# Designing a minibinder for a Myxococcota phosphohistidine phosphatase

A phenylalanine on a helix, beside a strand, is the landmark of this site on phosphohistidine phosphatase from Myxococcota. An 80-residue minibinder meets it with helices 1 and 3. Every structure and binding effect here is computed, not measured.

Target sequence: MQLWIIRHAIAAELGADGDDAARALTRRGRRRFRAGAAGLGAVGVGVTRVLHSPWRRAAETAHLLRPLLRGPREGALVASELLCASPGAALLSQLAVHGAAGGLAVVGHEPWLGELAAWLAFGDARHAAAIPLKKGGVVALDGTPTPGGMSVRALLPPRLLRQLGRRRR

Starting binder: MSEKEKVEKALKLSKEVEELSKKVLKGDKKAIKKLKKATKELEKVYKSIDFDALDLQQRSFKELFKFMIKIGKKVLKDNS

Folding the sequences together gives this model.
Amino acid sequence: MQLWIIRHAIAAELGADGDDAARALTRRGRRRFRAGAAGLGAVGVGVTRVLHSPWRRAAETAHLLRPLLRGPREGALVASELLCASPGAALLSQLAVHGAAGGLAVVGHEPWLGELAAWLAFGDARHAAAIPLKKGGVVALDGTPTPGGMSVRALLPPRLLRQLGRRRR
Amino acid sequence: MSEKEKVEKALKLSKEVEELSKKVLKGDKKAIKKLKKATKELEKVYKSIDFDALDLQQRSFKELFKFMIKIGKKVLKDNS
């Protein structure tokens, strides 16, 4: 399967209410991520499903990936609480289920996305911190969603994605 | 060797470093010498690439090569 691990776009600072899960994307974050998603499209990236953290910034980022959807849009964006914690076997099962029909994007948060990528690529999370995943950045994996069963195909920083989207298709 | 050919060689070496790193992490001591050689060769090829001369798609692999060199060196350090 093809897997696109995506860190949510730039979000507002924590407000006085202290509600981290309710932090929304900034206007700049939305604009930049929209341009980055166009970059993914320009290099042929398509997905049948987007699995995302239910936290507002991840959900809003997942919505901006709709131009990459292949097939029906109904039910294509799926919320998962498993992206709000350290990755476990249940998350890998969700990747297998949602990735069966085509490419899968997952939208979540650090440090957990780095842990997931390292676990899938190397069999444990020891090297998670070495994975450069900035807000709006992408790690591309290919293979079987089991520990050590995937290979890293690309590391796509957000600036590079925006550059790819600025070129005519 | 063209810049595109250097990128293709670095892609093959990156796959090799990745696979050998997985083996070393599983305790395969025979893979350590191979990983050291592949990591050194990848770094040598990487340093020879003029990324500014490549199109954006080929240039996108720069972060992958940097990452695989870093992983290869870290795995070797932790297992030496």

All swaps are in the binder, and each variant is built on and compared with the best design so far.

## Ser21Tyr and Lys22Arg

On helix 1, Ser21 grazes the target's Phe122, and Lys22 hydrogen-bonds to its Met150 backbone. What do larger side chains do here?

The pair is predicted to be beneficial and is kept. Tyr21 lies against target Phe122 and His127, hydrogen-bonding to the latter. Arg22 bonds to the target's Ala121 and Met150 backbones and touches Phe122 and Gly148. Either swap may account for the gain.

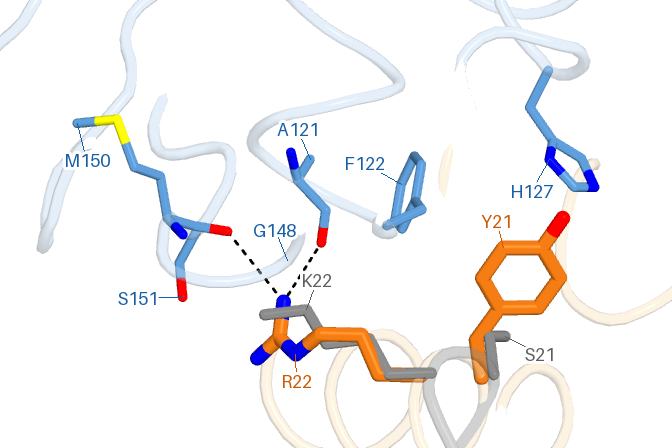
Ser21Tyr and Lys22Arg near target Phe122, His127 and Met150, with old side chains gray, new ones orange and target residues blue. In every panel, a dashed line is a polar contact in that particular model; a bond that most other predictions lack is treated as absent in the text.

## Leu64Ala and Ile71Tyr

On helix 3, Leu64 rests on target Val152 and Arg153, and Ile71 on Phe122. Can one shrink while the other grows?

The predicted effect is strongly negative, and no reliable bound arrangement emerges. Lost packing or crowding is plausible, but there are no contacts to judge by.

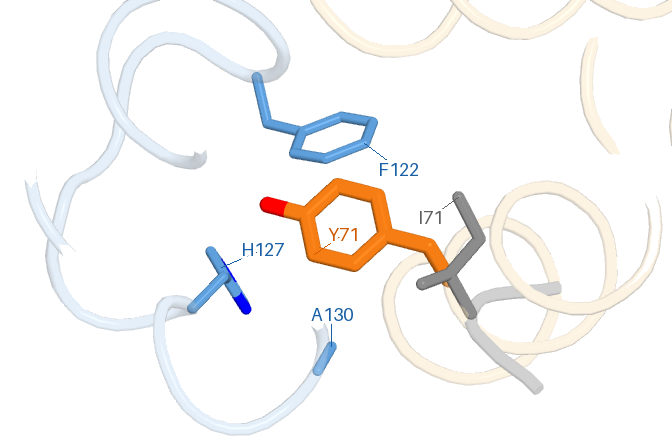
Ile71Tyr with target Phe122, His127 and Ala130.

## Glu18His and Leu64Tyr

Glu18, on helix 1, touches target Phe122 and Ser151 and hydrogen-bonds to the backbone of Val152, a residue Leu64 also contacts. How do rings fare here?

They are predicted to be very harmful. The binder cannot be placed with confidence, so the cause stays open.

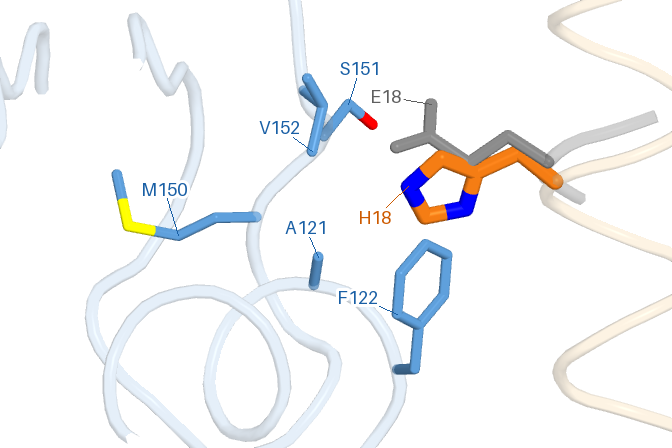
Glu18His with target Phe122, Ser151 and Val152.

## Glu18Gln and Tyr21Ile

Glu18 bonds to the target's Val152 backbone, while Tyr21 contacts its Phe122 and His127. What if one loses its charge and the other its ring?

This is predicted to boost binding, and both swaps carry forward. Gln18 keeps the bond and adds packing against Val152, while Ile21 touches only Phe122. A neutral amide may be easier to bury than a carboxylate, though neither swap is tested alone.

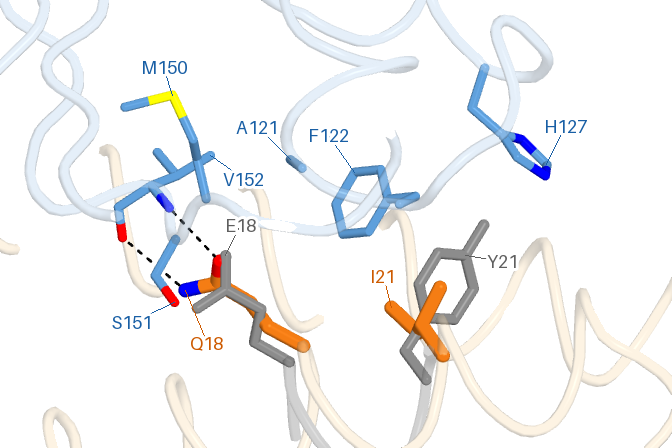
Glu18Gln and Tyr21Ile with target Phe122, His127 and Val152.

## Arg22Val and Asp78Asn

Arg22 now bonds to the backbones of target Ala121, Gly148 and Met150, while Asp78, on helix 3, brushes His127. What do valine and asparagine make of these positions?

The variant is predicted to be highly deleterious. Val22 keeps only a Phe122 contact. Although binder Gln18 picks up bonds to Ala121 and Met150, arginine's reach and hydrogen-bond donors are probably missed.

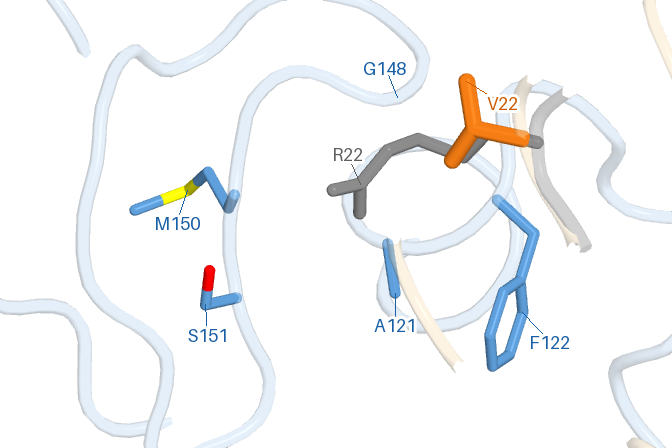
Arg22Val with target Ala121, Gly148 and Met150.

## Arg22Ile and Phe67Glu

Arg22 bonds to the target backbone, and Phe67, on helix 3, nestles among target Phe122, Ala130, Ile131 and Leu155. What if the first turns nonpolar and the second acidic?

This is predicted to diminish binding sharply. Ile22 packs without hydrogen bonds, and Glu67 touches only target Pro132 and Leu155. A charge likely suits this hydrophobic patch poorly, but both swaps may contribute.

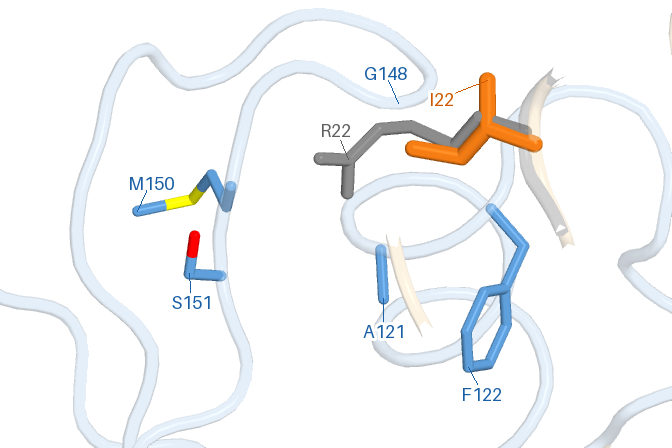
Arg22Ile with target Phe122, Gly148 and Met150.

## Gln18Phe and Leu25Asp

Gln18 bonds to the target's Val152 backbone, and Leu25, on helix 1, skims its Phe122, Asp124 and Arg126. How do a ring and an acid compare?

Their predicted effect is markedly negative. Asp25 gains a salt bridge to target Arg126 and a hydrogen bond to His127, but Phe18 cannot make the backbone bond, a loss that may outweigh both.

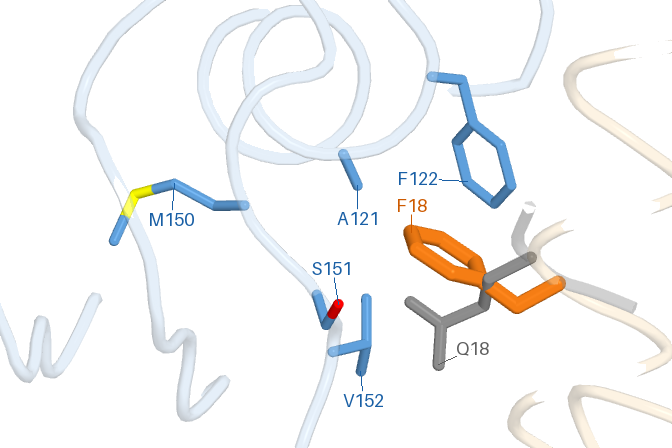
Gln18Phe with target Phe122, Ser151 and Val152.

## Leu56Gly and Leu64Phe

On helix 3, Leu56 lies against target Leu160, Gln163, Leu164 and Arg167, and Leu64 against Val152. What happens when bulk moves from one to the other?

The change is predicted to be very harmful. Phe64 spreads onto target Arg153 and Ala154, but Gly56 scarcely reaches Leu164. Glycine gives up packing and may also loosen the helix.

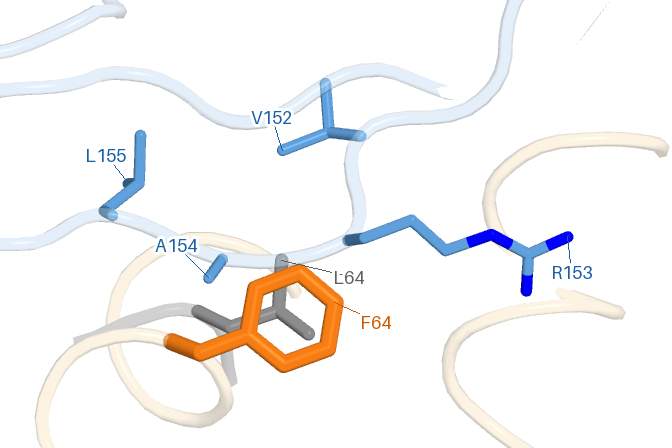
Leu64Phe with target Val152, Arg153 and Ala154.

## Arg59Ala and Met68Arg

Also on helix 3, Arg59 sits near the like charge of target Arg167, and Met68 touches Val152. What does relocating the arginine do?

It is predicted to be strongly deleterious. Ala59 has no lasting contact, and Arg68 bonds to the Val152 backbone, but binder Leu64 and Arg22 lose packing. The new charge may unsettle its surroundings.

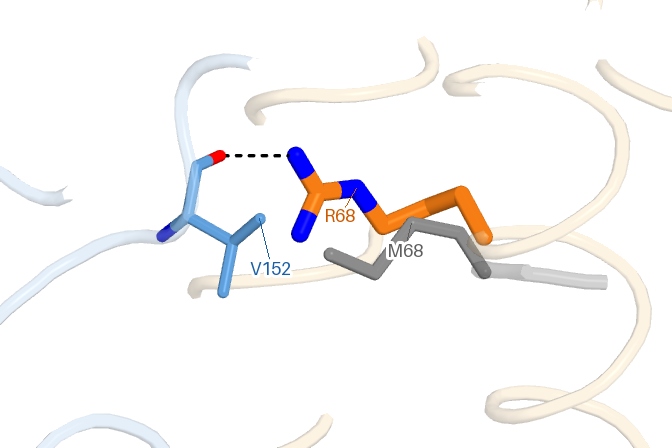
Met68Arg with target Val152.

## Leu56Ile and Ile71Val

Leu56 meets the target helix around Leu164, and Ile71 touches target Phe122 and His127. Do such conservative swaps matter?

They are predicted to diminish binding. Both positions keep their partners, so the contacts do not explain the decline.

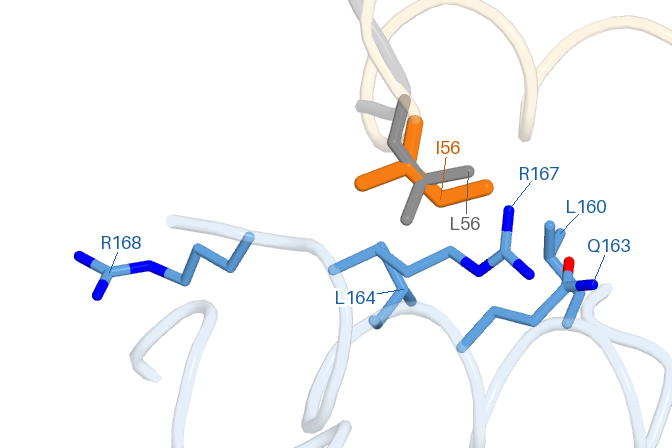
Leu56Ile with target Leu160, Gln163, Leu164 and Arg167.

## Gln57Met and Met68His

Gln57, on helix 3, grazes target Val43 and Leu164, while Met68 rests on Val152. What follows if methionine changes places?

The predicted effect is negative. Met57 settles against Val43, but His68 hardly reaches Val152, perhaps the more valuable contact.

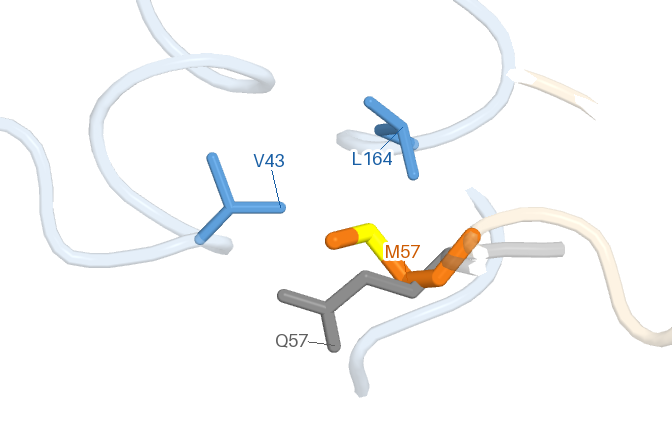
Gln57Met with target Val43 and Leu164.

## Leu25Trp and Asp78His

Leu25 lightly touches target Phe122, Asp124 and Arg126, and Asp78 brushes His127. What do rings bring to this rim?

They are predicted to be harmful. Trp25 leans on Asp124, His78 just reaches Arg126, and binder Lys74 loses His127. The added bulk may disturb the fit along this target loop.

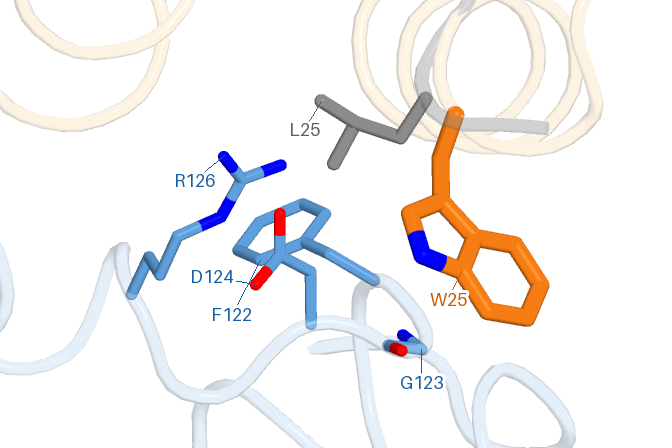
Leu25Trp with target Phe122, Asp124 and Arg126.

## Leu64Met and Phe67Pro

Leu64 contacts target Val152, and Phe67 fills the patch beside target Phe122. How do two other nonpolar residues compare?

They are predicted to diminish binding greatly. Met64 retains Val152, but Pro67 abandons target Phe122, Ala130 and Ile131. Proline probably costs both aromatic packing and helix stability.

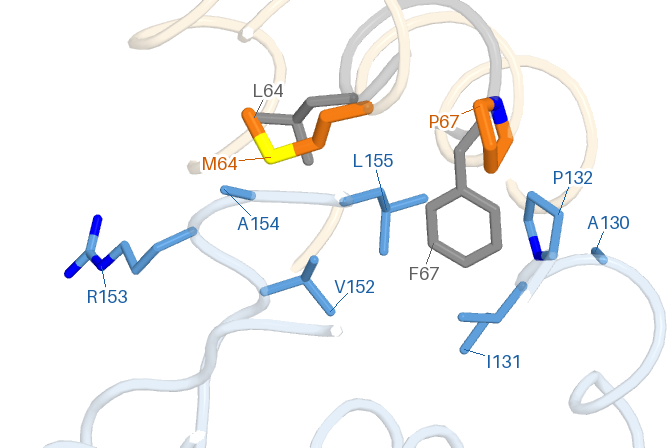
Leu64Met and Phe67Pro with target Ala130, Ile131, Val152 and Leu155.

## Gln18Tyr and Arg22Thr

Gln18 and Arg22 both touch target Phe122 and bond to nearby backbone. What if other polar side chains take over?

The predicted effect is severely negative. The binder sits differently, with Tyr18 near target Pro132 and Leu155, and Thr22 bonded to target Lys134. The original pair may help set its orientation.

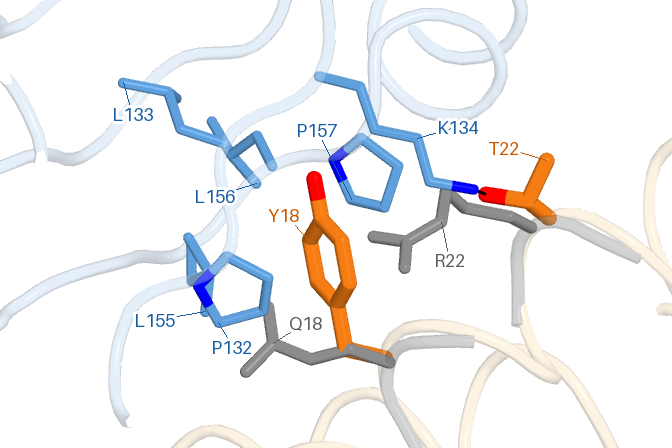
Gln18Tyr and Arg22Thr with target Pro132, Lys134 and Leu155, the earlier binder overlaid on this variant's pose.

## Lys15Glu and Gln57Leu

Lys15, on helix 1, lies near the target's positive Arg153, and Gln57 skims its Val43 and Leu164. What comes of a reversed charge and a leucine?

The pair is predicted to be helpful and is kept. Glu15 forms a salt bridge with Arg153 and a hydrogen bond to target Ser151, while Leu57 remains peripheral. Turning repulsion into attraction is a plausible reason, although the swaps are not separated.

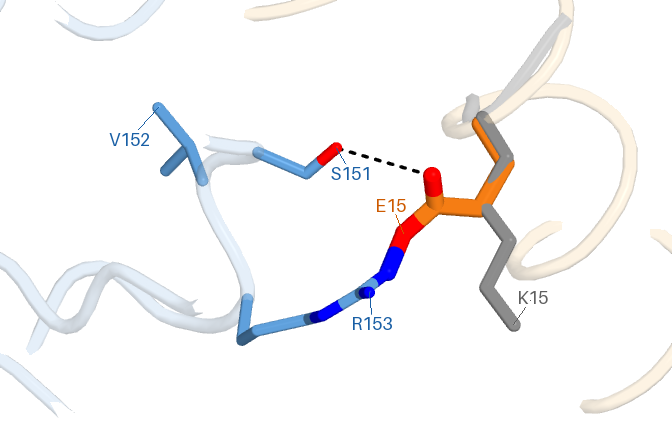
Lys15Glu with target Ser151 and Arg153.

## Phe61Trp and Glu63Tyr

On helix 3, Phe61 grazes target Arg153 and Glu63 rests on Pro157. Does more aromatic surface make a difference?

It is predicted to be neutral, so the best design so far stands. Tyr63 adds target Leu160 to no evident advantage, and Trp61 stays at the margin.

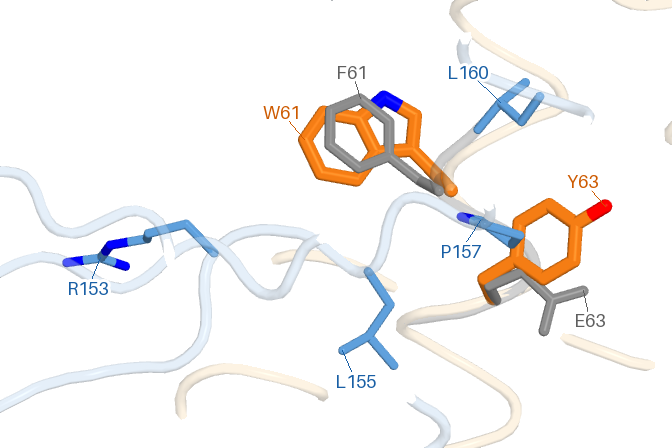
Phe61Trp and Glu63Tyr with target Arg153, Pro157 and Leu160.

## What this target wants

The overall best design carries Lys15Glu, Glu18Gln, Ser21Ile, Lys22Arg and Gln57Leu. It is predicted to bind far better than the start, with a confidently modelled interface.

Final binder: MSEKEKVEKALKLSEEVQELIRKVLKGDKKAIKKLKKATKELEKVYKSIDFDALDLLQRSFKELFKFMIKIGKKVLKDNS

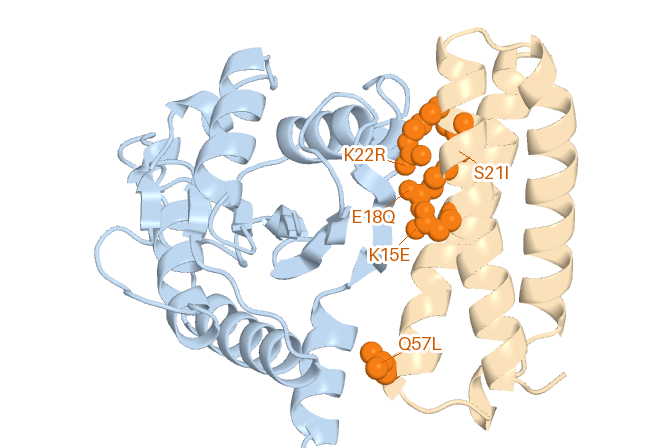
The final complex, with the target pale blue, the binder pale orange and side chains changed from the start as orange spheres.

On binder helix 1, the predictions favor long side chains that hydrogen-bond to the target backbone around Phe122: glutamine at 18 and arginine at 22. Isoleucine at 21 covers that ring, and an acid at 15 complements target Arg153.

On helix 3, they favor hydrophobic packing: Leu56 against the target helix bearing Leu164, Leu64 and Met68 against target Val152, and Phe67 and Ile71 against target Phe122.

They disfavor rings at 18, shorter residues at 22, glycine at 56, charge or proline at 67, and polar residues at 68. Because the swaps come in pairs, each preference is an inference, but new contacts at the rim do not appear to repay losses at the center.